The target is reverse rubrerythrin-2.

Target sequence: MFRCGVCGYIWEGDEPPERCPKCGAPKDQFTKLTEDETKLIERSRYTNDLHMKLVGLMEKALDIAEMGIEDDLDPPCVALFKNARKQCEIISMSCKTEIRAHVMKGKWQ

Starting minibinder sequence: QYEEIWEFLLRVPSEPSERPEYREELERFLAFLNRTEPRSRAEARMARRQRRLIEFYLQYYPSR

Co-folded model of the target and the binder:
Amino acid sequence: MFRCGVCGYIWEGDEPPERCPKCGAPKDQFTKLTEDETKLIERSRYTNDLHMKLVGLMEKALDIAEMGIEDDLDPPCVALFKNARKQCEIISMSCKTEIRAHVMKGKWQ
Amino acid sequence: QYEEIWEFLLRVPSEPSERPEYREELERFLAFLNRTEPRSRAEARMARRQRRLIEFYLQYYPSR
Repeated sequence: MFRCGVCGYIWEGDEPPERCPKCGAPKDQFTKLTEDETKLIERSRYTNDLHMKLVGLMEKALDIAEMGIEDDLDPPCVALFKNARKQCEIISMSCKTEIRAHVMKGKWQ
Repeated sequence: QYEEIWEFLLRVPSEPSERPEYREELERFLAFLNRTEPRSRAEARMARRQRRLIEFYLQYYPSR
């Protein structure tokens, strides 16, 4: 793997590309990642994908909970939807926080 | 067509470089959300949530 020294784009080929696909930087701006850096990125991909999927699921669940609160059928239903909104919001924000941390720690491509 | 946007968003993977079409789809749906007037408070709330999620995905997906 190679990292663009200008924008940080991760190239997975055996040789650096002629130009960075993201920013257009020339081949000589790329630095080869160490074996440990490469393994960290590769090992993190599945968990990163799960965080992204969980964010999406929680955001849709939040929308459903808002609809249930607004429908206002009865106090037990509204209380359930309010609790679901609270918990799903915490999980979504926690996943976003982990994704940002992974980017900062070199666990993201 | 807000349900169609949800179905798409739930399938967006963490490896967008293998599927550059996902960024284009995200941008198309964002444009739709930006130009379309919600018909109710519920739709407006859903559209804002979808917009925020799309913007979050775009922040972490490289452009082609």

Every structure and every effect on binding described here is computed by a structure prediction model, and none is measured at the bench.

If you make R45H/F56E in this binder, predicted binding to the target goes down. In the starting design, which is the first template, both residues sit on helix 3. Binder R45 lies against target E66 and forms a salt bridge with E70, while binder F56 rests on target M52, K96 and I99. The variant cannot be placed reliably, so its contacts are unknown. Losing a positive charge beside acidic residues or putting a carboxylate on a largely nonpolar patch could each be responsible.

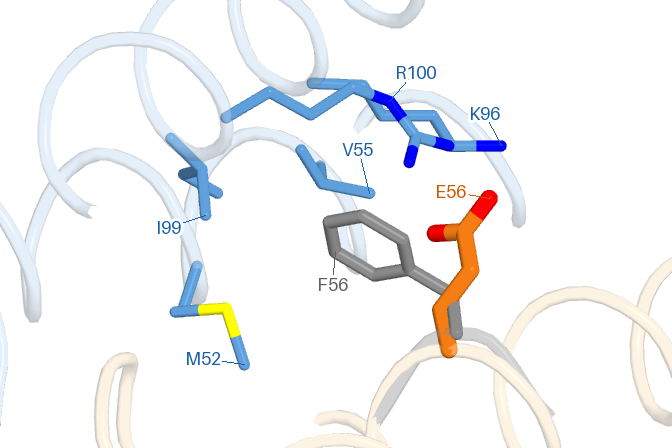
F56E, with the variant laid onto the template's pose, showing the old side chain in gray, the new one in orange and target M52, V55, K96, I99 and R100 in blue. In every panel, a dashed line is a polar contact in that particular model; only those that persist from model to model count as bonds in the text.

P62D in the binder, when compared with the template, produces about equivalent predicted binding. P62, in the C-terminal loop, has no lasting contact with the target, and the aspartate only grazes target K22 without forming a salt bridge. Binder S14 also loses its hydrogen bond to target D49, at no apparent net cost. The mutation is not kept.

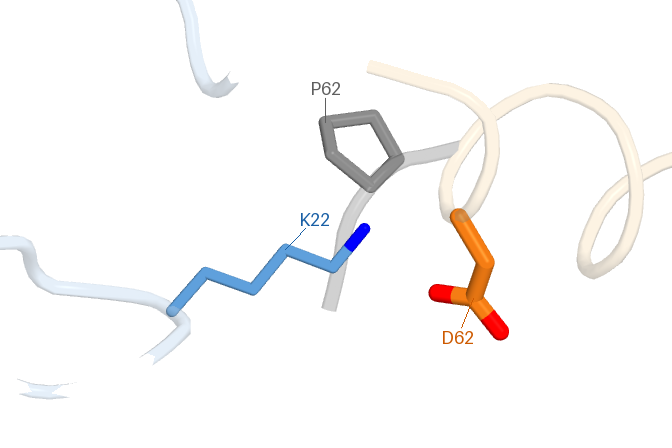
P62D beside target K22, with the old binder laid onto the new pose.

With R49V in place, predicted binding falls. Binder R49, on helix 3, pairs its charge with target E59 and lies along L62 and D63. Valine is short and neutral, so it probably cannot replace either the salt bridge or the reach of the arginine. No dependable pose emerges for the variant, and R49 stays.

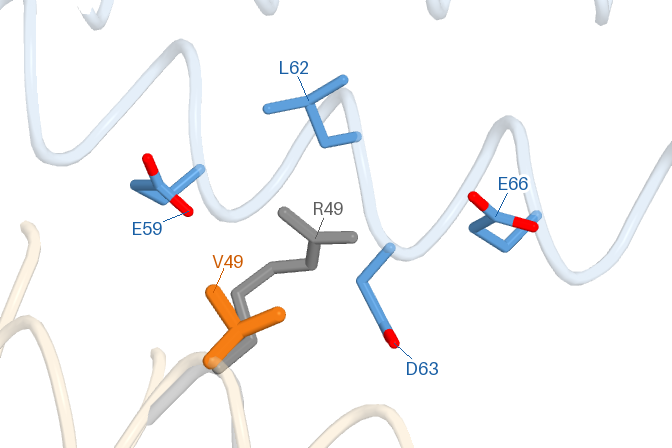
R49V with target E59, L62, D63 and E66, the variant laid onto the template's pose.

When introduced into this binder, W6T is predicted to impair binding to the target. The indole of W6, on helix 1, spreads over target E59, K60 and D63. Even charged residues offer carbon surface for a broad ring to cover, and threonine is likely too small to do so. The variant's placement is uncertain, and the template is unchanged.

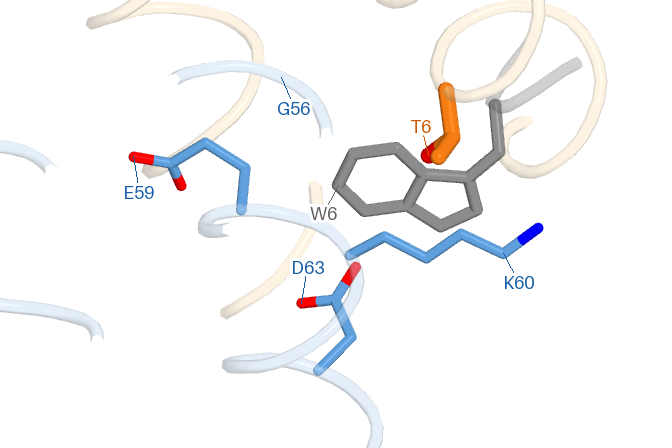
W6T with target G56, E59, K60 and D63.

What M46F/Y60F does to predicted binding, relative to the template, is reduce it. On helix 3, binder M46 touches target D63, while binder Y60 nestles against target I99, V103 and W108 and hydrogen bonds to W108 through its backbone. One mutation adds a rigid ring and the other removes a hydroxyl. Without a trustworthy pose or single mutants, the cost cannot be assigned to either, and both are dropped.

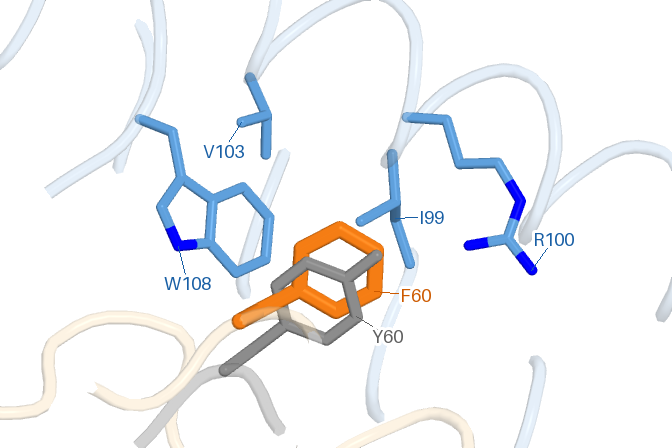
Y60F with target I99, R100, V103 and W108.

Carrying R19Y, the binder is predicted to bind better than the template. R19, on helix 2, has no persistent partner on the target, whereas the tyrosine settles against target Q109. Binder V12 gains contact with target M52 and binder P16 with target R45, although the hydrogen bond from binder S14 to target D49 goes. The ring may help seat this whole stretch against the target. This variant becomes the template.

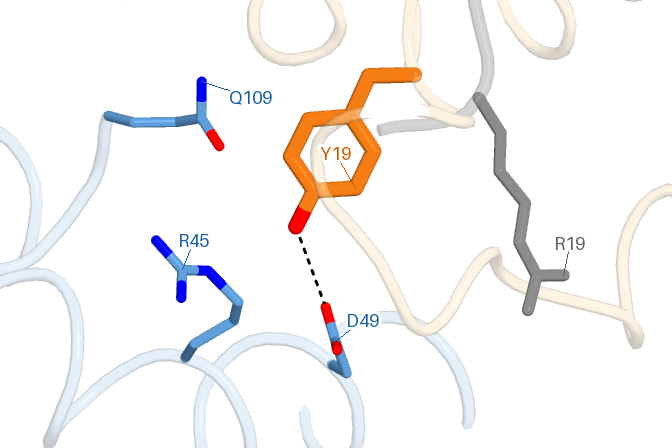
R19Y with target R45, D49 and Q109, the old binder laid onto the new pose.

If you make S17E in the new template, predicted binding stays put. Neither serine nor glutamate at this helix 2 position keeps a contact with the target, which is consistent with the added charge mattering little. The template retains S17.

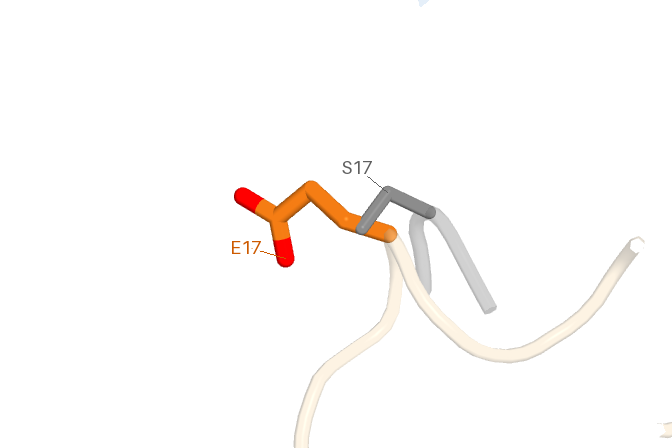
S17E, with no target residue near enough to draw.

P16V/R41V/F56Y/R64T, when compared with the template, produces looser predicted binding. On helix 2, V16 keeps the proline's contact with target R45 and adds Q109. On helix 3, V41 gives up the salt bridge that R41 makes to target E70, and Y56 holds target M52 and K96 but loses I99. Terminal residue 64 only brushes target P21 in either form, and binder Y60 loses its backbone hydrogen bond to target W108. The helix 3 losses are plausible causes, but no mutation is isolated and none is kept.

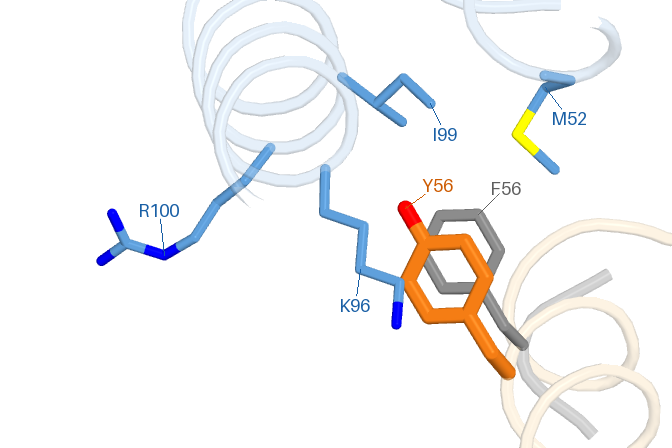
F56Y with target M52, K96, I99 and R100.

With V12P in place, predicted binding rises. In the loop after helix 1, proline touches target M52 and K53 just as valine does, and binder F56 now also reaches target V55. Proline restricts the backbone, so it may hold the loop in a shape that suits this surface. V12P is carried forward.

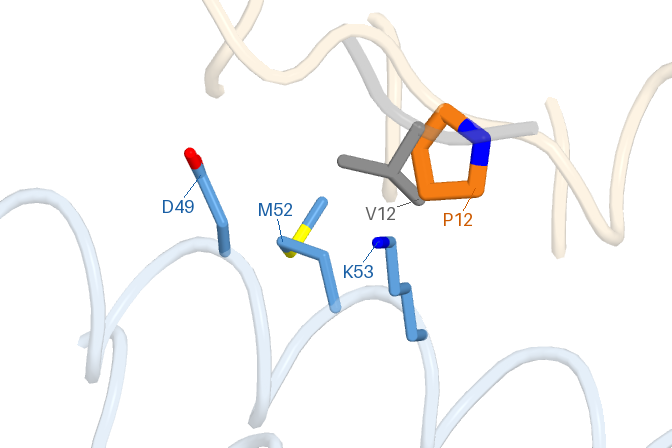
V12P with target D49, M52 and K53.

When introduced into this binder, S14N has essentially no effect on predicted binding. In the current template this loop serine only skims target D49, and asparagine does the same. Exchanging one small polar group for another adds no interaction here, and S14 stays.

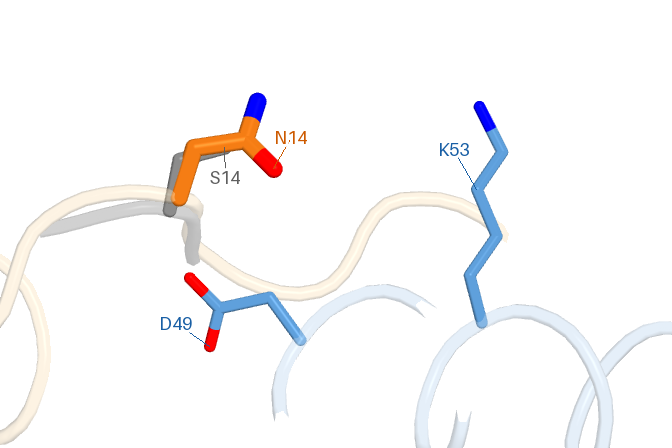
S14N with target D49 and K53.

What L10I/S63P does to predicted binding, relative to the template, is improve it. On helix 1, L10 lies over target G56 and L57, while I10 meets L57 and K60. In the binder's tail, S63 has no stable contact, while P63 rests against target P21. A better fit of the branched side chain, a stiffer tail with a new nonpolar contact, or both could explain the gain. The pair enters the template together.

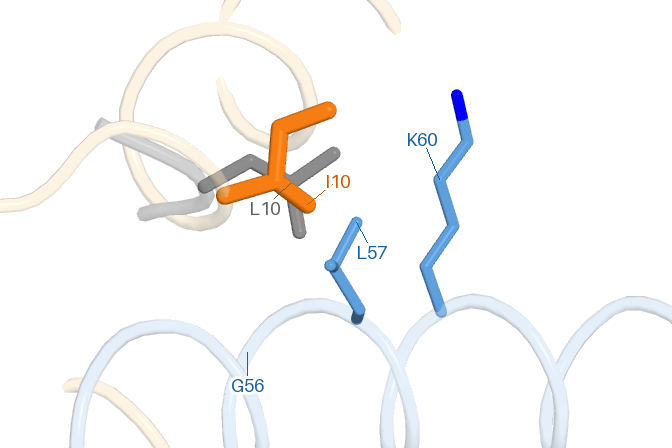
L10I with target G56, L57 and K60.

Carrying P16Y/P63I, the binder is predicted to bind far worse than the template. Y16 loses the proline's contact with target R45, and I63 leaves target P21 for glancing contacts with Y9 and Q109. The pose shifts: binder P12 and F56 come off target M52, and binder Y19 loses the hydrogen bond it makes to target D49 in the template. New contacts from binder I10, P13 and S14 to target G56, M52 and D49, respectively, do not compensate. One or both prolines may help position the binder, and both are retained.

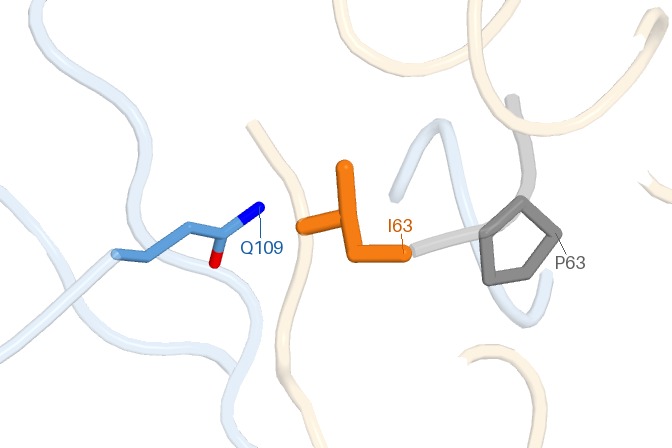
P63I beside target Q109, with the old binder laid onto the new pose.

If you make F29Y in this binder, predicted binding stays about where it is. This helix 2 residue has no sustained contact with the target as either phenylalanine or tyrosine, so the hydroxyl seems to be tolerated without contributing. The mutation is not adopted.

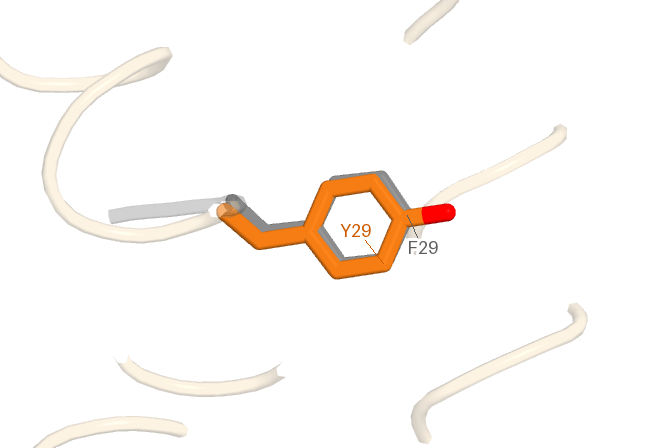
F29Y, with no target residue close enough to show.

F56H, when compared with the template, produces looser predicted binding. Binder F56 covers target M52, V55, K96 and I99, and histidine keeps only K96. Binder Y19 picks up target W108 and binder Y60 picks up target M52, without making up the difference. The smaller, more polar ring is probably a poor match for methionine, valine and isoleucine, and F56 stays.

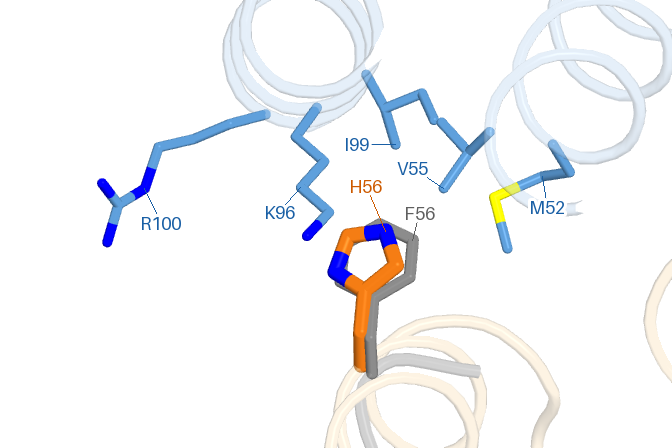
F56H with target M52, V55, K96, I99 and R100.

With L53M/F56E in place, predicted binding falls. On helix 3, M53 leans on target E59 as leucine does. E56 forms a salt bridge with target K96 but abandons M52, V55 and I99. Binder Y57 loses its hydrogen bond to the backbone of target M52 and binder R49 leaves target D63, while binder Y19 gains packing and a hydrogen bond with target W108. A cost from L53M cannot be excluded, but together with F56H this suggests that a charge pair does not replace nonpolar coverage. Neither mutation is kept.

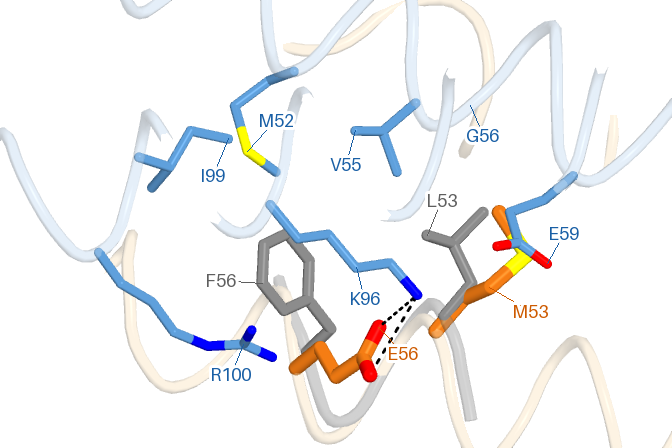
L53M/F56E with target M52, V55, G56, E59, K96, I99 and R100.

When introduced into this binder, M46F/Y60Q is predicted to impair binding severely. F46 keeps target D63 and adds M67. Q60 still touches target I99 and W108 and adds M52, but loses V103 and the backbone hydrogen bond to W108. Binder R49 gains a salt bridge to target E66 and loses its packing against E59. Removing the ring at binder position 60 is a plausible cause, yet M46F appears in both variants that alter Y60 and could contribute to both losses. The template stands.

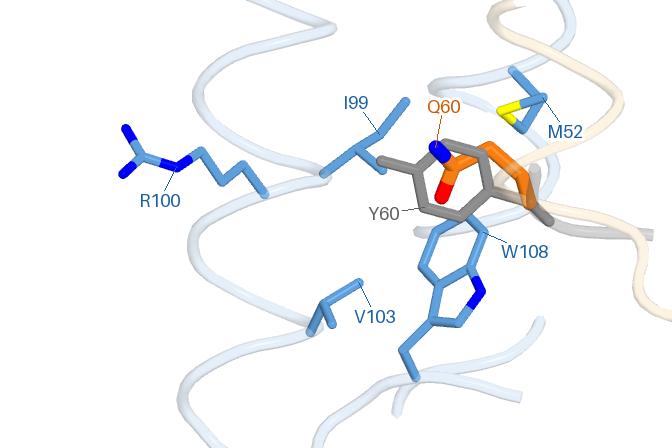
Y60Q with target M52, I99, R100, V103 and W108.

What P12V/Y22F/E37P/P63A does to predicted binding is reduce it sharply. V12 keeps target M52 and K53, and both its backbone and binder S14 gain hydrogen bonds to K53. A63 scarcely reaches target P21. Binder positions 22, on helix 2, and 37, in a loop, have no regular target contact before or after. Binder P16 comes off target R45, and binder Y19 and Y57 lose their hydrogen bonds to target D49 and M52, respectively. Reversing the favorable V12P likely contributes, though the other mutations may also alter the binder's shape. All four are discarded.

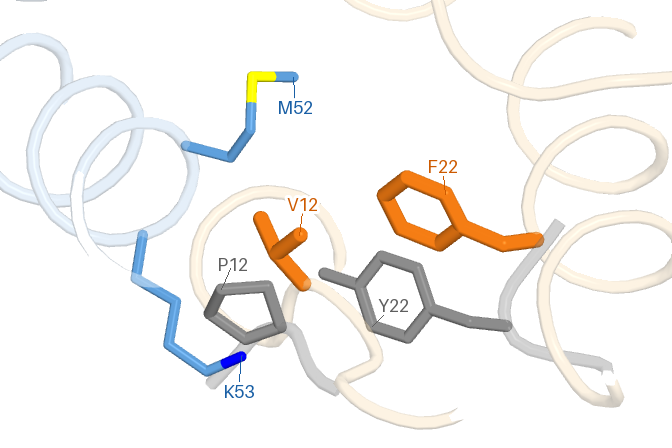
P12V and Y22F with target M52 and K53.

Carrying Q1M/E4R/S17E/P20G, the binder is predicted to bind better than the template. Position 1 is at the N terminus, 4 is on helix 1, and 17 and 20 are on helix 2. None holds a contact with the target before or after, so the contacts do not explain the gain. S17E alone makes little difference on an earlier template, which points tentatively to the other mutations or to the combination. All four are carried forward.

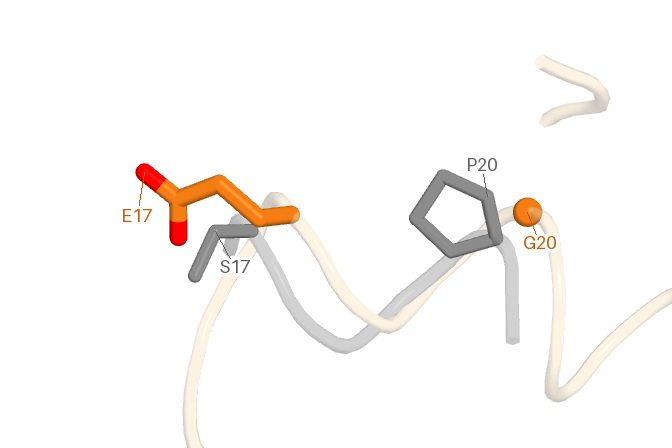
S17E and P20G, with no target residue within drawing range.

This variant is the best design overall. It carries Q1M/E4R/L10I/V12P/S17E/R19Y/P20G/S63P, is predicted to bind far better than the starting design, and has a confidently modelled interface.

Final sequence: MYERIWEFLIRPPSEPEEYGEYREELERFLAFLNRTEPRSRAEARMARRQRRLIEFYLQYYPPR

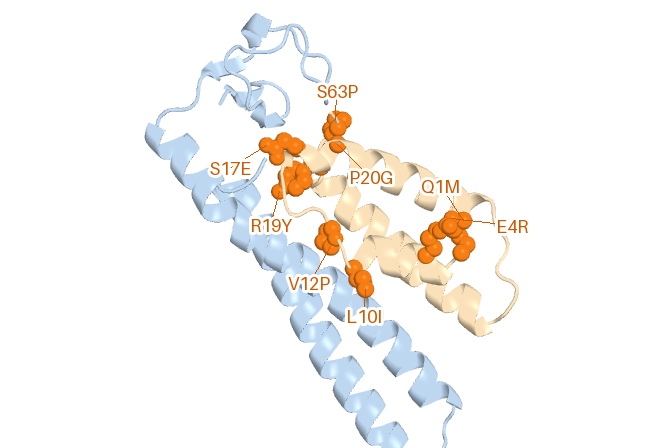
The whole final complex, with the target in pale blue, the binder in pale orange and the side chains that differ from the start as orange spheres.

The predictions favor a binder whose helix 3 covers the target's nonpolar patch with aromatic rings. Binder F56 lies on target M52, V55, K96 and I99, and binder Y60 on target I99, V103 and W108. Binder Y57 and Y61 also close around target M52, with Y57 hydrogen bonding to its backbone. The case is clearest for phenylalanine at 56, since every variant with a more polar residue there has weaker predicted binding. Y60 is only ever changed together with M46.

Along the target's charged stretch, the predictions favor long or broad side chains and complementary charges. Binder R49 pairs with target E59, and binder W6 covers target E59, K60 and D63; a small residue at either position lowers predicted binding. Salt bridges from binder E3 to target K60 and from binder R45 to target E70 accompany them, as does nonpolar packing by binder I10, M46 and L53, though none of these is tested alone.

At the edges, the favored residues are a tyrosine at binder position 19, which ends up hydrogen bonded to target D49, and a proline at 12, against target M52 and K53. Binder P16, on target R45, and binder P63, which in the final model touches target K22 and makes a backbone hydrogen bond to Y9, are supported only by combined mutations. The single mutations at binder positions 14, 17, 29 and 62 change little. The predictions argue against shrinking binder W6 or R49, making position 56 polar, replacing M46 and Y60 together, or stripping out the prolines at 12, 16 and 63, even when a new salt bridge or hydrogen bond appears in exchange.